Changing a nanobody against a TRAM domain-containing protein

The starting design is a nanobody (VHH) of 124 residues, modelled with all three CDR loops against a TRAM domain-containing protein from a Thorarchaeota archaeon. Both chains are numbered sequentially, without an antibody numbering scheme.

Target: MQKVITGQIVAADISSMGDKRYGYLGIETDDNEHIKIKVTAFTKYDTLDVGAKVKIVLESVGDEALLAAKNINNAISR

Starting design: QVQLQESGGGLVQAGGSLRLSCATSTHLSDLLGVAWFRQAPGKEREFVAVLIIMDGKTDYANSVKNRFTISRDNAKNTVYLQMNSLKPEDTAVYYCAAAEYIIKKDIPEDYENWGQGTQVTVSS

Backbone model:
Amino acid sequence: MQKVITGQIVAADISSMGDKRYGYLGIETDDNEHIKIKVTAFTKYDTLDVGAKVKIVLESVGDEALLAAKNINNAISR
Amino acid sequence: QVQLQESGGGLVQAGGSLRLSCATSTHLSDLLGVAWFRQAPGKEREFVAVLIIMDGKTDYANSVKNRFTISRDNAKNTVYLQMNSLKPEDTAVYYCAAAEYIIKKDIPEDYENWGQGTQVTVSS
Repeated sequence: MQKVITGQIVAADISSMGDKRYGYLGIETDDNEHIKIKVTAFTKYDTLDVGAKVKIVLESVGDEALLAAKNINNAISR
Repeated sequence: QVQLQESGGGLVQAGGSLRLSCATSTHLSDLLGVAWFRQAPGKEREFVAVLIIMDGKTDYANSVKNRFTISRDNAKNTVYLQMNSLKPEDTAVYYCAAAEYIIKKDIPEDYENWGQGTQVTVSS
């Protein structure tokens, strides 16, 4: 199932293999939650930079508690 | 399942200091956050301090700000609470709590894992 959150990237533990990025992000949501999420080679993202305001589409990946990002998009409005 | 063991409680005179330890059964990097709560007799459990592991951010209850410091030693898988300028009103059982994937800092129900508690008594 997919969940959508908005918030700020506050920490990143991201590795690279060629053009692919994978690892984990720490997110502080607009609802004052702190969430650890997974970034996979399939994650489509505008940015992974700490400090970025983002909208994230999360999905379950076999491992029940840890959600993976499907999309990470800039949430800065114009 | 993460197991937590508090230590370092005891009896101390007002104005004194104590350091509490919370040893975890896992690497701290596997956790999202570790917090301290306390409960005095006849009172509800209250938030004291939290350390968010991934970004290193800390937060404190107003009643302990500038007197208490939360810190970590990754090699020992241990989180500390340094308590300075202790007051009789700091007397309580202090609990360590940990969350793996999501927390709201001061909400005890968001923490999956708890220690047994350690008594801190501050005499006047």

The binder's CDR3 runs along a target strand, where Tyr101 and Ile103 form backbone hydrogen bonds with target Lys36 and His34. CDR1 meets the same strand, and CDR2 reaches across to the strands holding target Ala11 and Tyr24. All structures and outcomes here come from computer predictions, and none is measured. Each step makes a change in the parent, the best design so far, and is compared with it.

M54T replaces the CDR2 methionine that lies against target Ala11, Tyr24, Leu25, Gly26 and Lys36. Is the variant predicted to be a stronger binder than the parent, or a weaker one? A weaker one. It cannot be placed reliably on the target. A short, polar threonine probably cannot cover the patch that methionine spans.

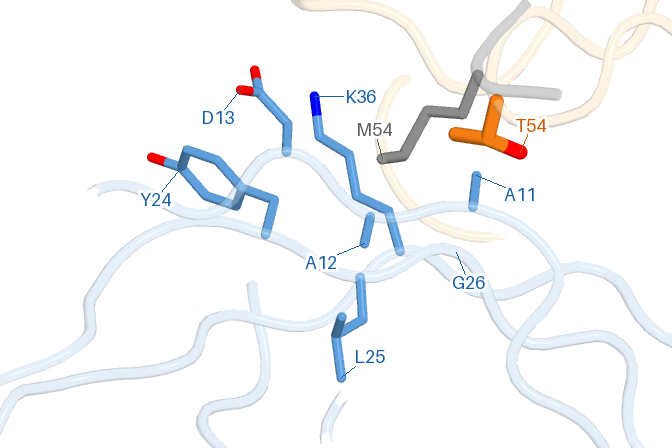
M54T beside target Ala11, Tyr24, Leu25, Gly26 and Lys36, with the old side chain in gray, the new one in orange and target residues in blue. Here and below, any dashes link polar atoms that lie close in one sampled model; the text counts only contacts that most of the models share.

L32S changes a CDR1 leucine resting on target His34. Should we expect it to bind worse than the parent? Yes, worse. The modelled arrangement becomes uncertain, and the likely cost is the loss of nonpolar bulk against the histidine ring.

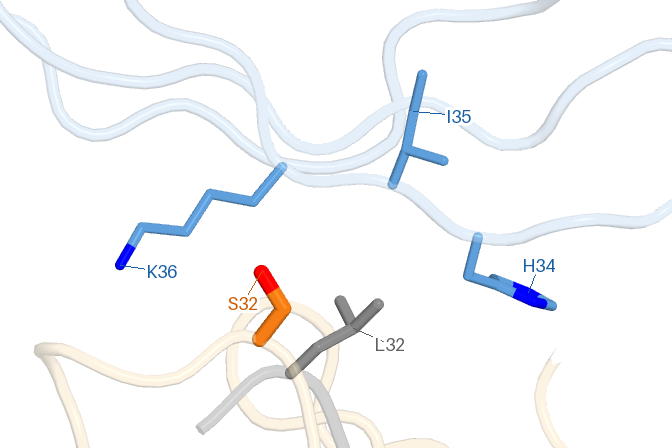
L32S beside target His34, Ile35 and Lys36.

D30A removes the charge from a CDR1 aspartate that only grazes target Lys36. Does the variant retain less predicted affinity than the parent? No, about the same. Alanine grazes the lysine too, so the charge seems to contribute little. The parent stays.

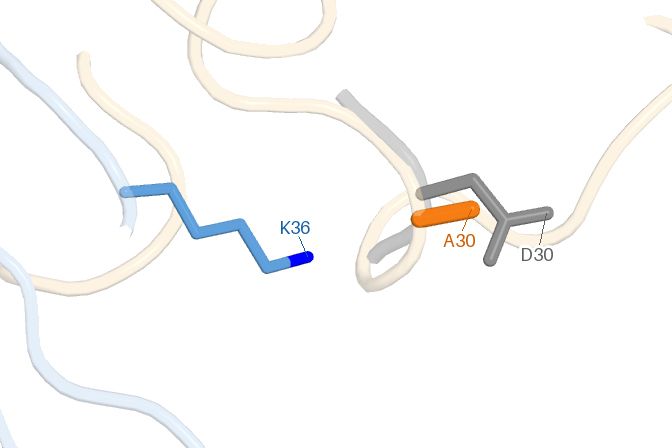
D30A beside target Lys36.

K105S shortens a CDR3 lysine that leans on target His34. Does this damage predicted binding? It doesn't; binding is stable. Serine only brushes target Asn32 and His34, which suggests the lysine's contact is dispensable. With no gain, the change is not kept.

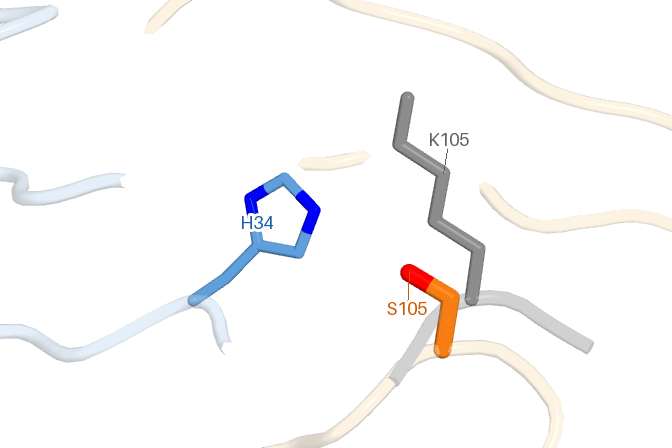
K105S beside target His34.

D30Y puts an aromatic ring in place of the aspartate at the edge of target Lys36. What is the predicted effect on binding? It is neutral, and Asp30 stays. Tyrosine makes the same marginal contact, so the extra bulk apparently finds nothing to hold.

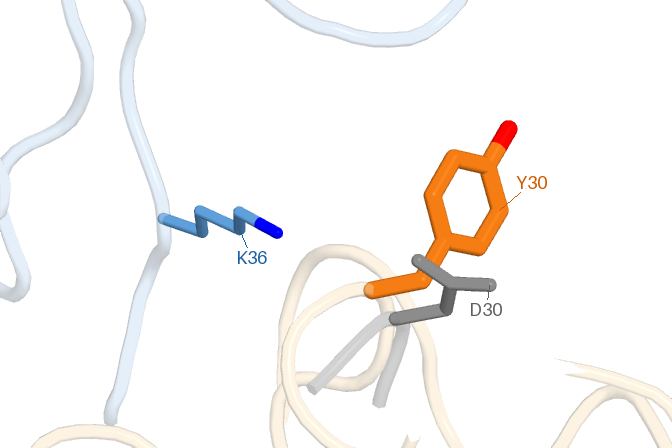
D30Y beside target Lys36.

M54F swaps the methionine on the target's Ala11 and Tyr24 patch for a ring. Does the prediction make this a stronger binder than the parent, or a weaker one? A weaker one, with no trustworthy placement on the target. Phenylalanine is nonpolar but rigid, so shape probably matters here as well as greasiness.

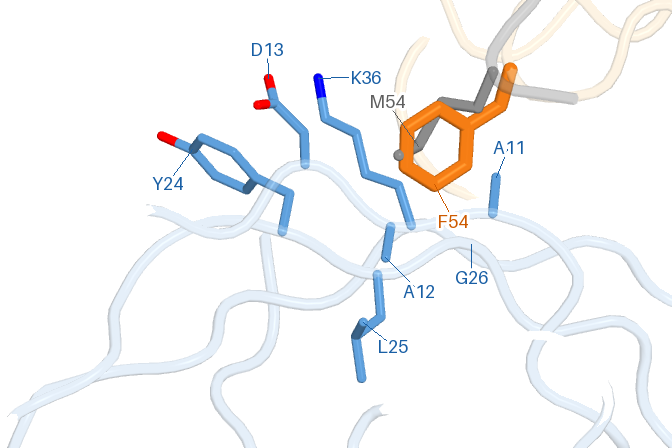
M54F beside target Ala11, Tyr24, Leu25, Gly26 and Lys36.

I103F changes the CDR3 isoleucine whose backbone pairs with that of target His34. Is it expected to bind worse than the parent? No, it should bind far better, and it becomes the new parent. Phenylalanine keeps the hydrogen bond and also settles against His34, while binder Leu32 gains contact with target Lys36. A flat ring probably suits the histidine better than a branched chain does.

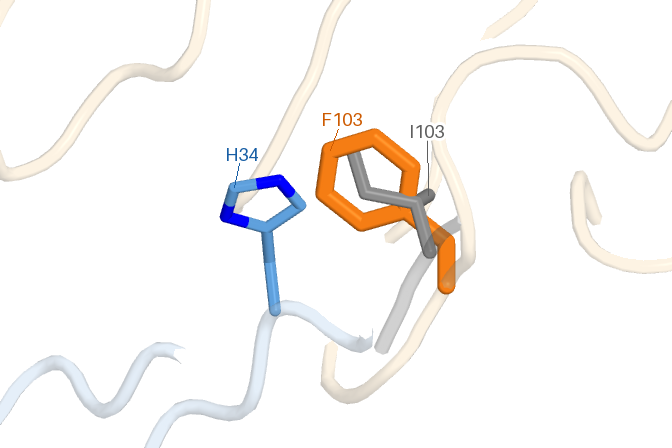
I103F beside target His34.

Y101H replaces the CDR3 tyrosine that bonds to the backbone of target Lys36 and covers Ala65 and Leu66 in a target loop. Does the variant hold less predicted affinity than the parent? Yes, less. Histidine keeps Ala65 but loses Leu66 and the hydrogen bond. Elsewhere, binder Leu32 leaves target His34 and binder Met54 picks up target Ala12. The smaller, more polar ring seems to let the binder shift.

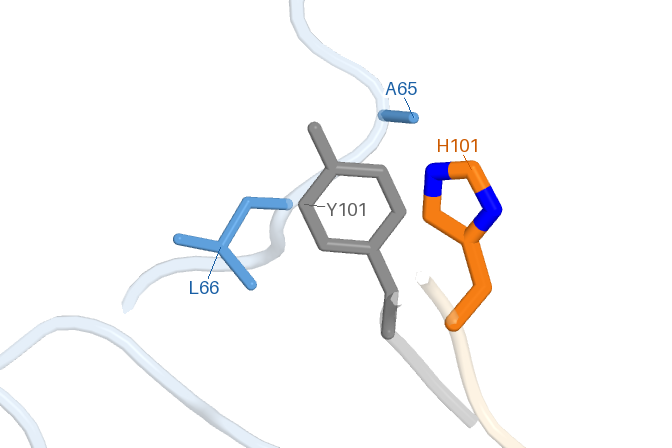
Y101H beside target Ala65 and Leu66.

L32I moves the branch point of the leucine, which in this parent touches target His34, Ile35 and Lys36. Does predicted binding suffer? No, it holds steady, and Leu32 is retained. Isoleucine touches the same residues. Together with the serine result, this suggests that nonpolar bulk matters more here than exact shape.

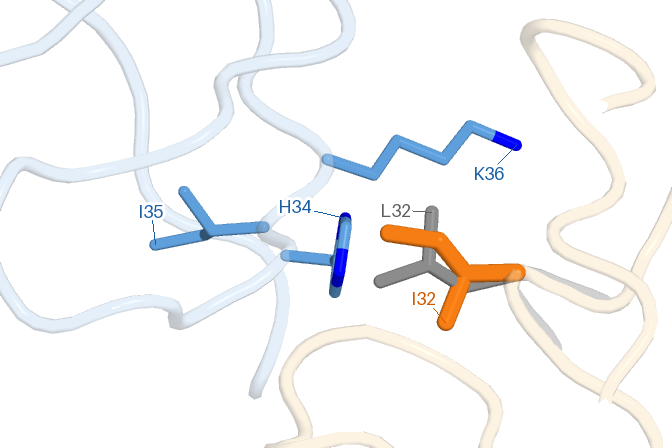
L32I beside target His34, Ile35 and Lys36.

F103K puts a lysine where phenylalanine meets target His34 through both backbone and ring. How does predicted binding respond? Very unfavourably, and the complex can no longer be modelled with confidence. A flexible, charged chain is probably a poor substitute for a flat nonpolar face.

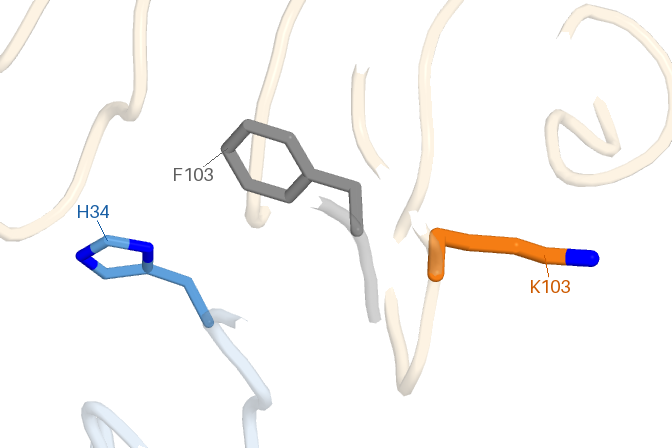
F103K beside target His34.

M54L offers a leucine in place of the methionine stretching from target Ala11 to Lys36. Is this a stronger or a weaker binder than the parent in the prediction? A weaker one. Leucine holds only Ala11, likely because its shorter, forked chain cannot reach across the patch.

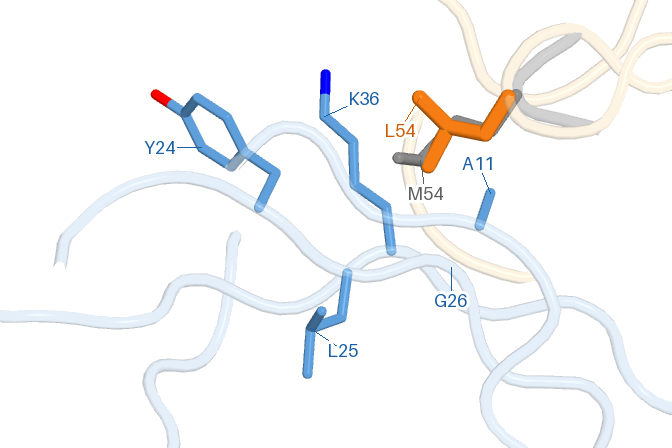
M54L beside target Ala11, Tyr24, Leu25, Gly26 and Lys36.

F103Y adds a hydroxyl to the ring lying on target His34. Should the variant be expected to bind worse than the parent? Yes, far worse. Its position on the target is uncertain, so no contacts explain the drop. The site may lack room for the hydroxyl or a partner for it; aromatic character alone appears insufficient.

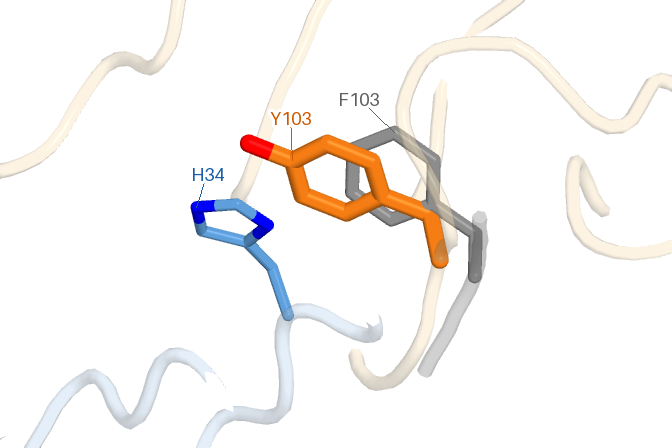
F103Y beside target His34.

M54W brings the largest side chain to the place where methionine touches target Ala11, Tyr24, Leu25, Gly26 and Lys36. Is less affinity predicted than for the parent? Yes, less. Tryptophan keeps most of the patch but misses Tyr24, and binder Leu32 loses target Lys36. As with the other replacements here, methionine's slim, flexible chain seems the closer fit.

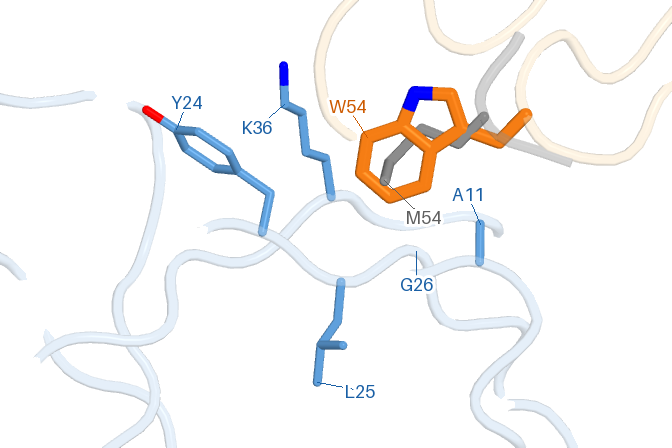
M54W beside target Ala11, Tyr24, Leu25, Gly26 and Lys36.

I52L reshapes a CDR2 isoleucine that sits against target His34. Does it harm predicted binding? It doesn't; binding improves, and this variant becomes the parent. Leucine touches the same histidine, so the contacts do not explain the gain, though its branching may fit more comfortably.

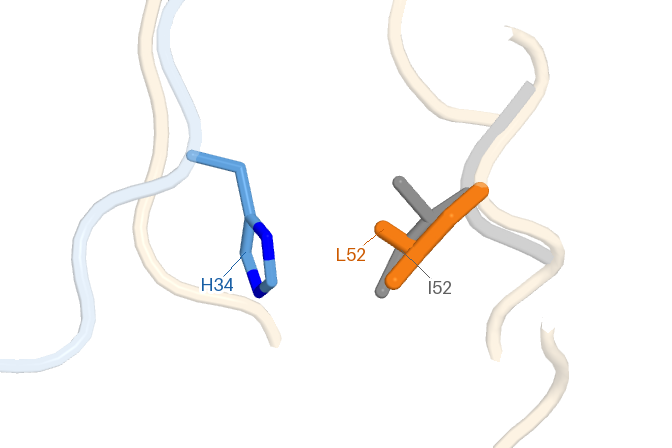
I52L beside target His34.

I102R introduces a positive charge at a CDR3 isoleucine that currently rests on target Ile35. What effect on binding is predicted? A favourable one, and the change is carried forward. Arginine keeps Ile35 and forms a salt bridge with target Glu33, despite coming near the positive target Lys3. Binder Lys104 also trades a hydrogen bond to the backbone of target Asp31 for side-chain contact and a salt bridge. The new charge pairs plausibly outweigh the repulsion.

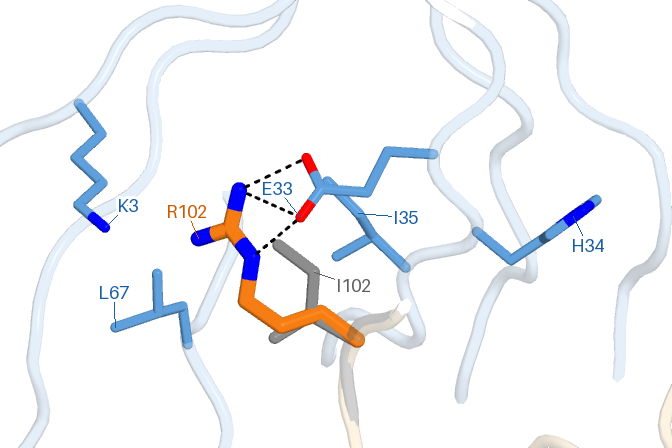
I102R beside target Lys3, Glu33, His34, Ile35 and Leu67.

R102G removes the side chain that pairs with target Glu33, touches Ile35 and approaches Lys3. Is the result predicted to bind more strongly than the parent, or more weakly? More weakly. Glycine only skims target Glu33, His34 and Ile35, and binder Leu32 loses target His34. Any relief from Lys3 apparently fails to repay the lost salt bridge and packing, and glycine may also loosen the loop.

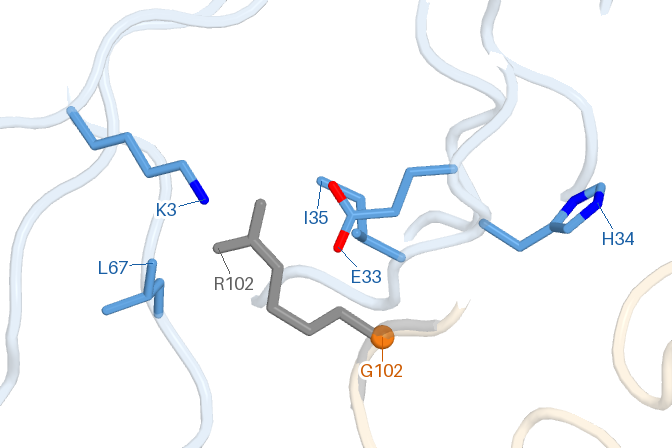
R102G beside target Lys3, Glu33, His34, Ile35 and Leu67.

D30E lengthens the acidic side chain that just reaches target Lys36. Would we expect worse binding than the parent's? No, about the same, so the parent stands. Glutamate still makes only a glancing contact, consistent with a position on the fringe of the interface.

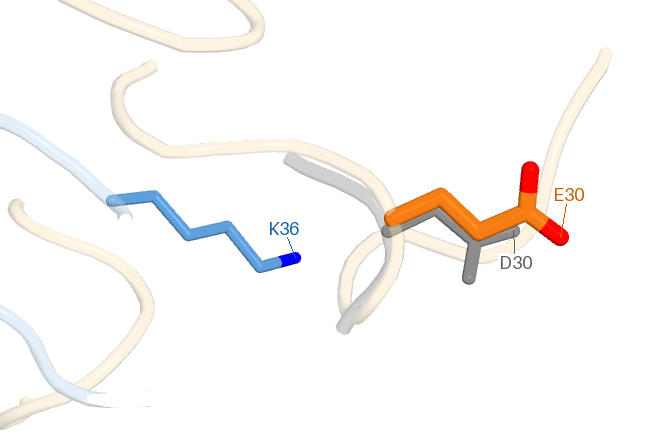
D30E beside target Lys36.

The best design overall carries I103F, I52L and I102R. Its interface is modelled with confidence, and it is predicted to bind far better than the starting design.

Final design: QVQLQESGGGLVQAGGSLRLSCATSTHLSDLLGVAWFRQAPGKEREFVAVLLIMDGKTDYANSVKNRFTISRDNAKNTVYLQMNSLKPEDTAVYYCAAAEYRFKKDIPEDYENWGQGTQVTVSS

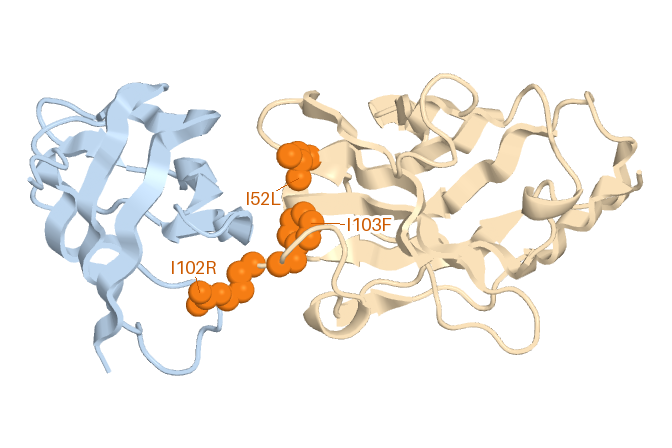
The whole final complex, with the target in pale blue, the binder in pale orange and the side chains that differ from the start as orange spheres.

The predictions favour a binder that pairs its CDR3 backbone with the target strand at His34 and Lys36 and surrounds His34 with nonpolar side chains. On the binder, that means phenylalanine at 103, leucine at 52, and leucine or isoleucine at 32. They favour a flexible methionine at 54 for the target's Ala11 and Tyr24 patch, and tyrosine at 101 for target Ala65 and Leu66. Binder Arg102 complements target Glu33 while covering Ile35, and binder Lys104, never varied, pairs with target Asp31.

The changes to avoid, by these predictions, are lysine or tyrosine at binder position 103 above all, then threonine, leucine or the bulky rings tried at 54, serine at 32, histidine at 101 and glycine at 102. Binder positions 30 and 105 tolerate the changes tried but gain nothing from them.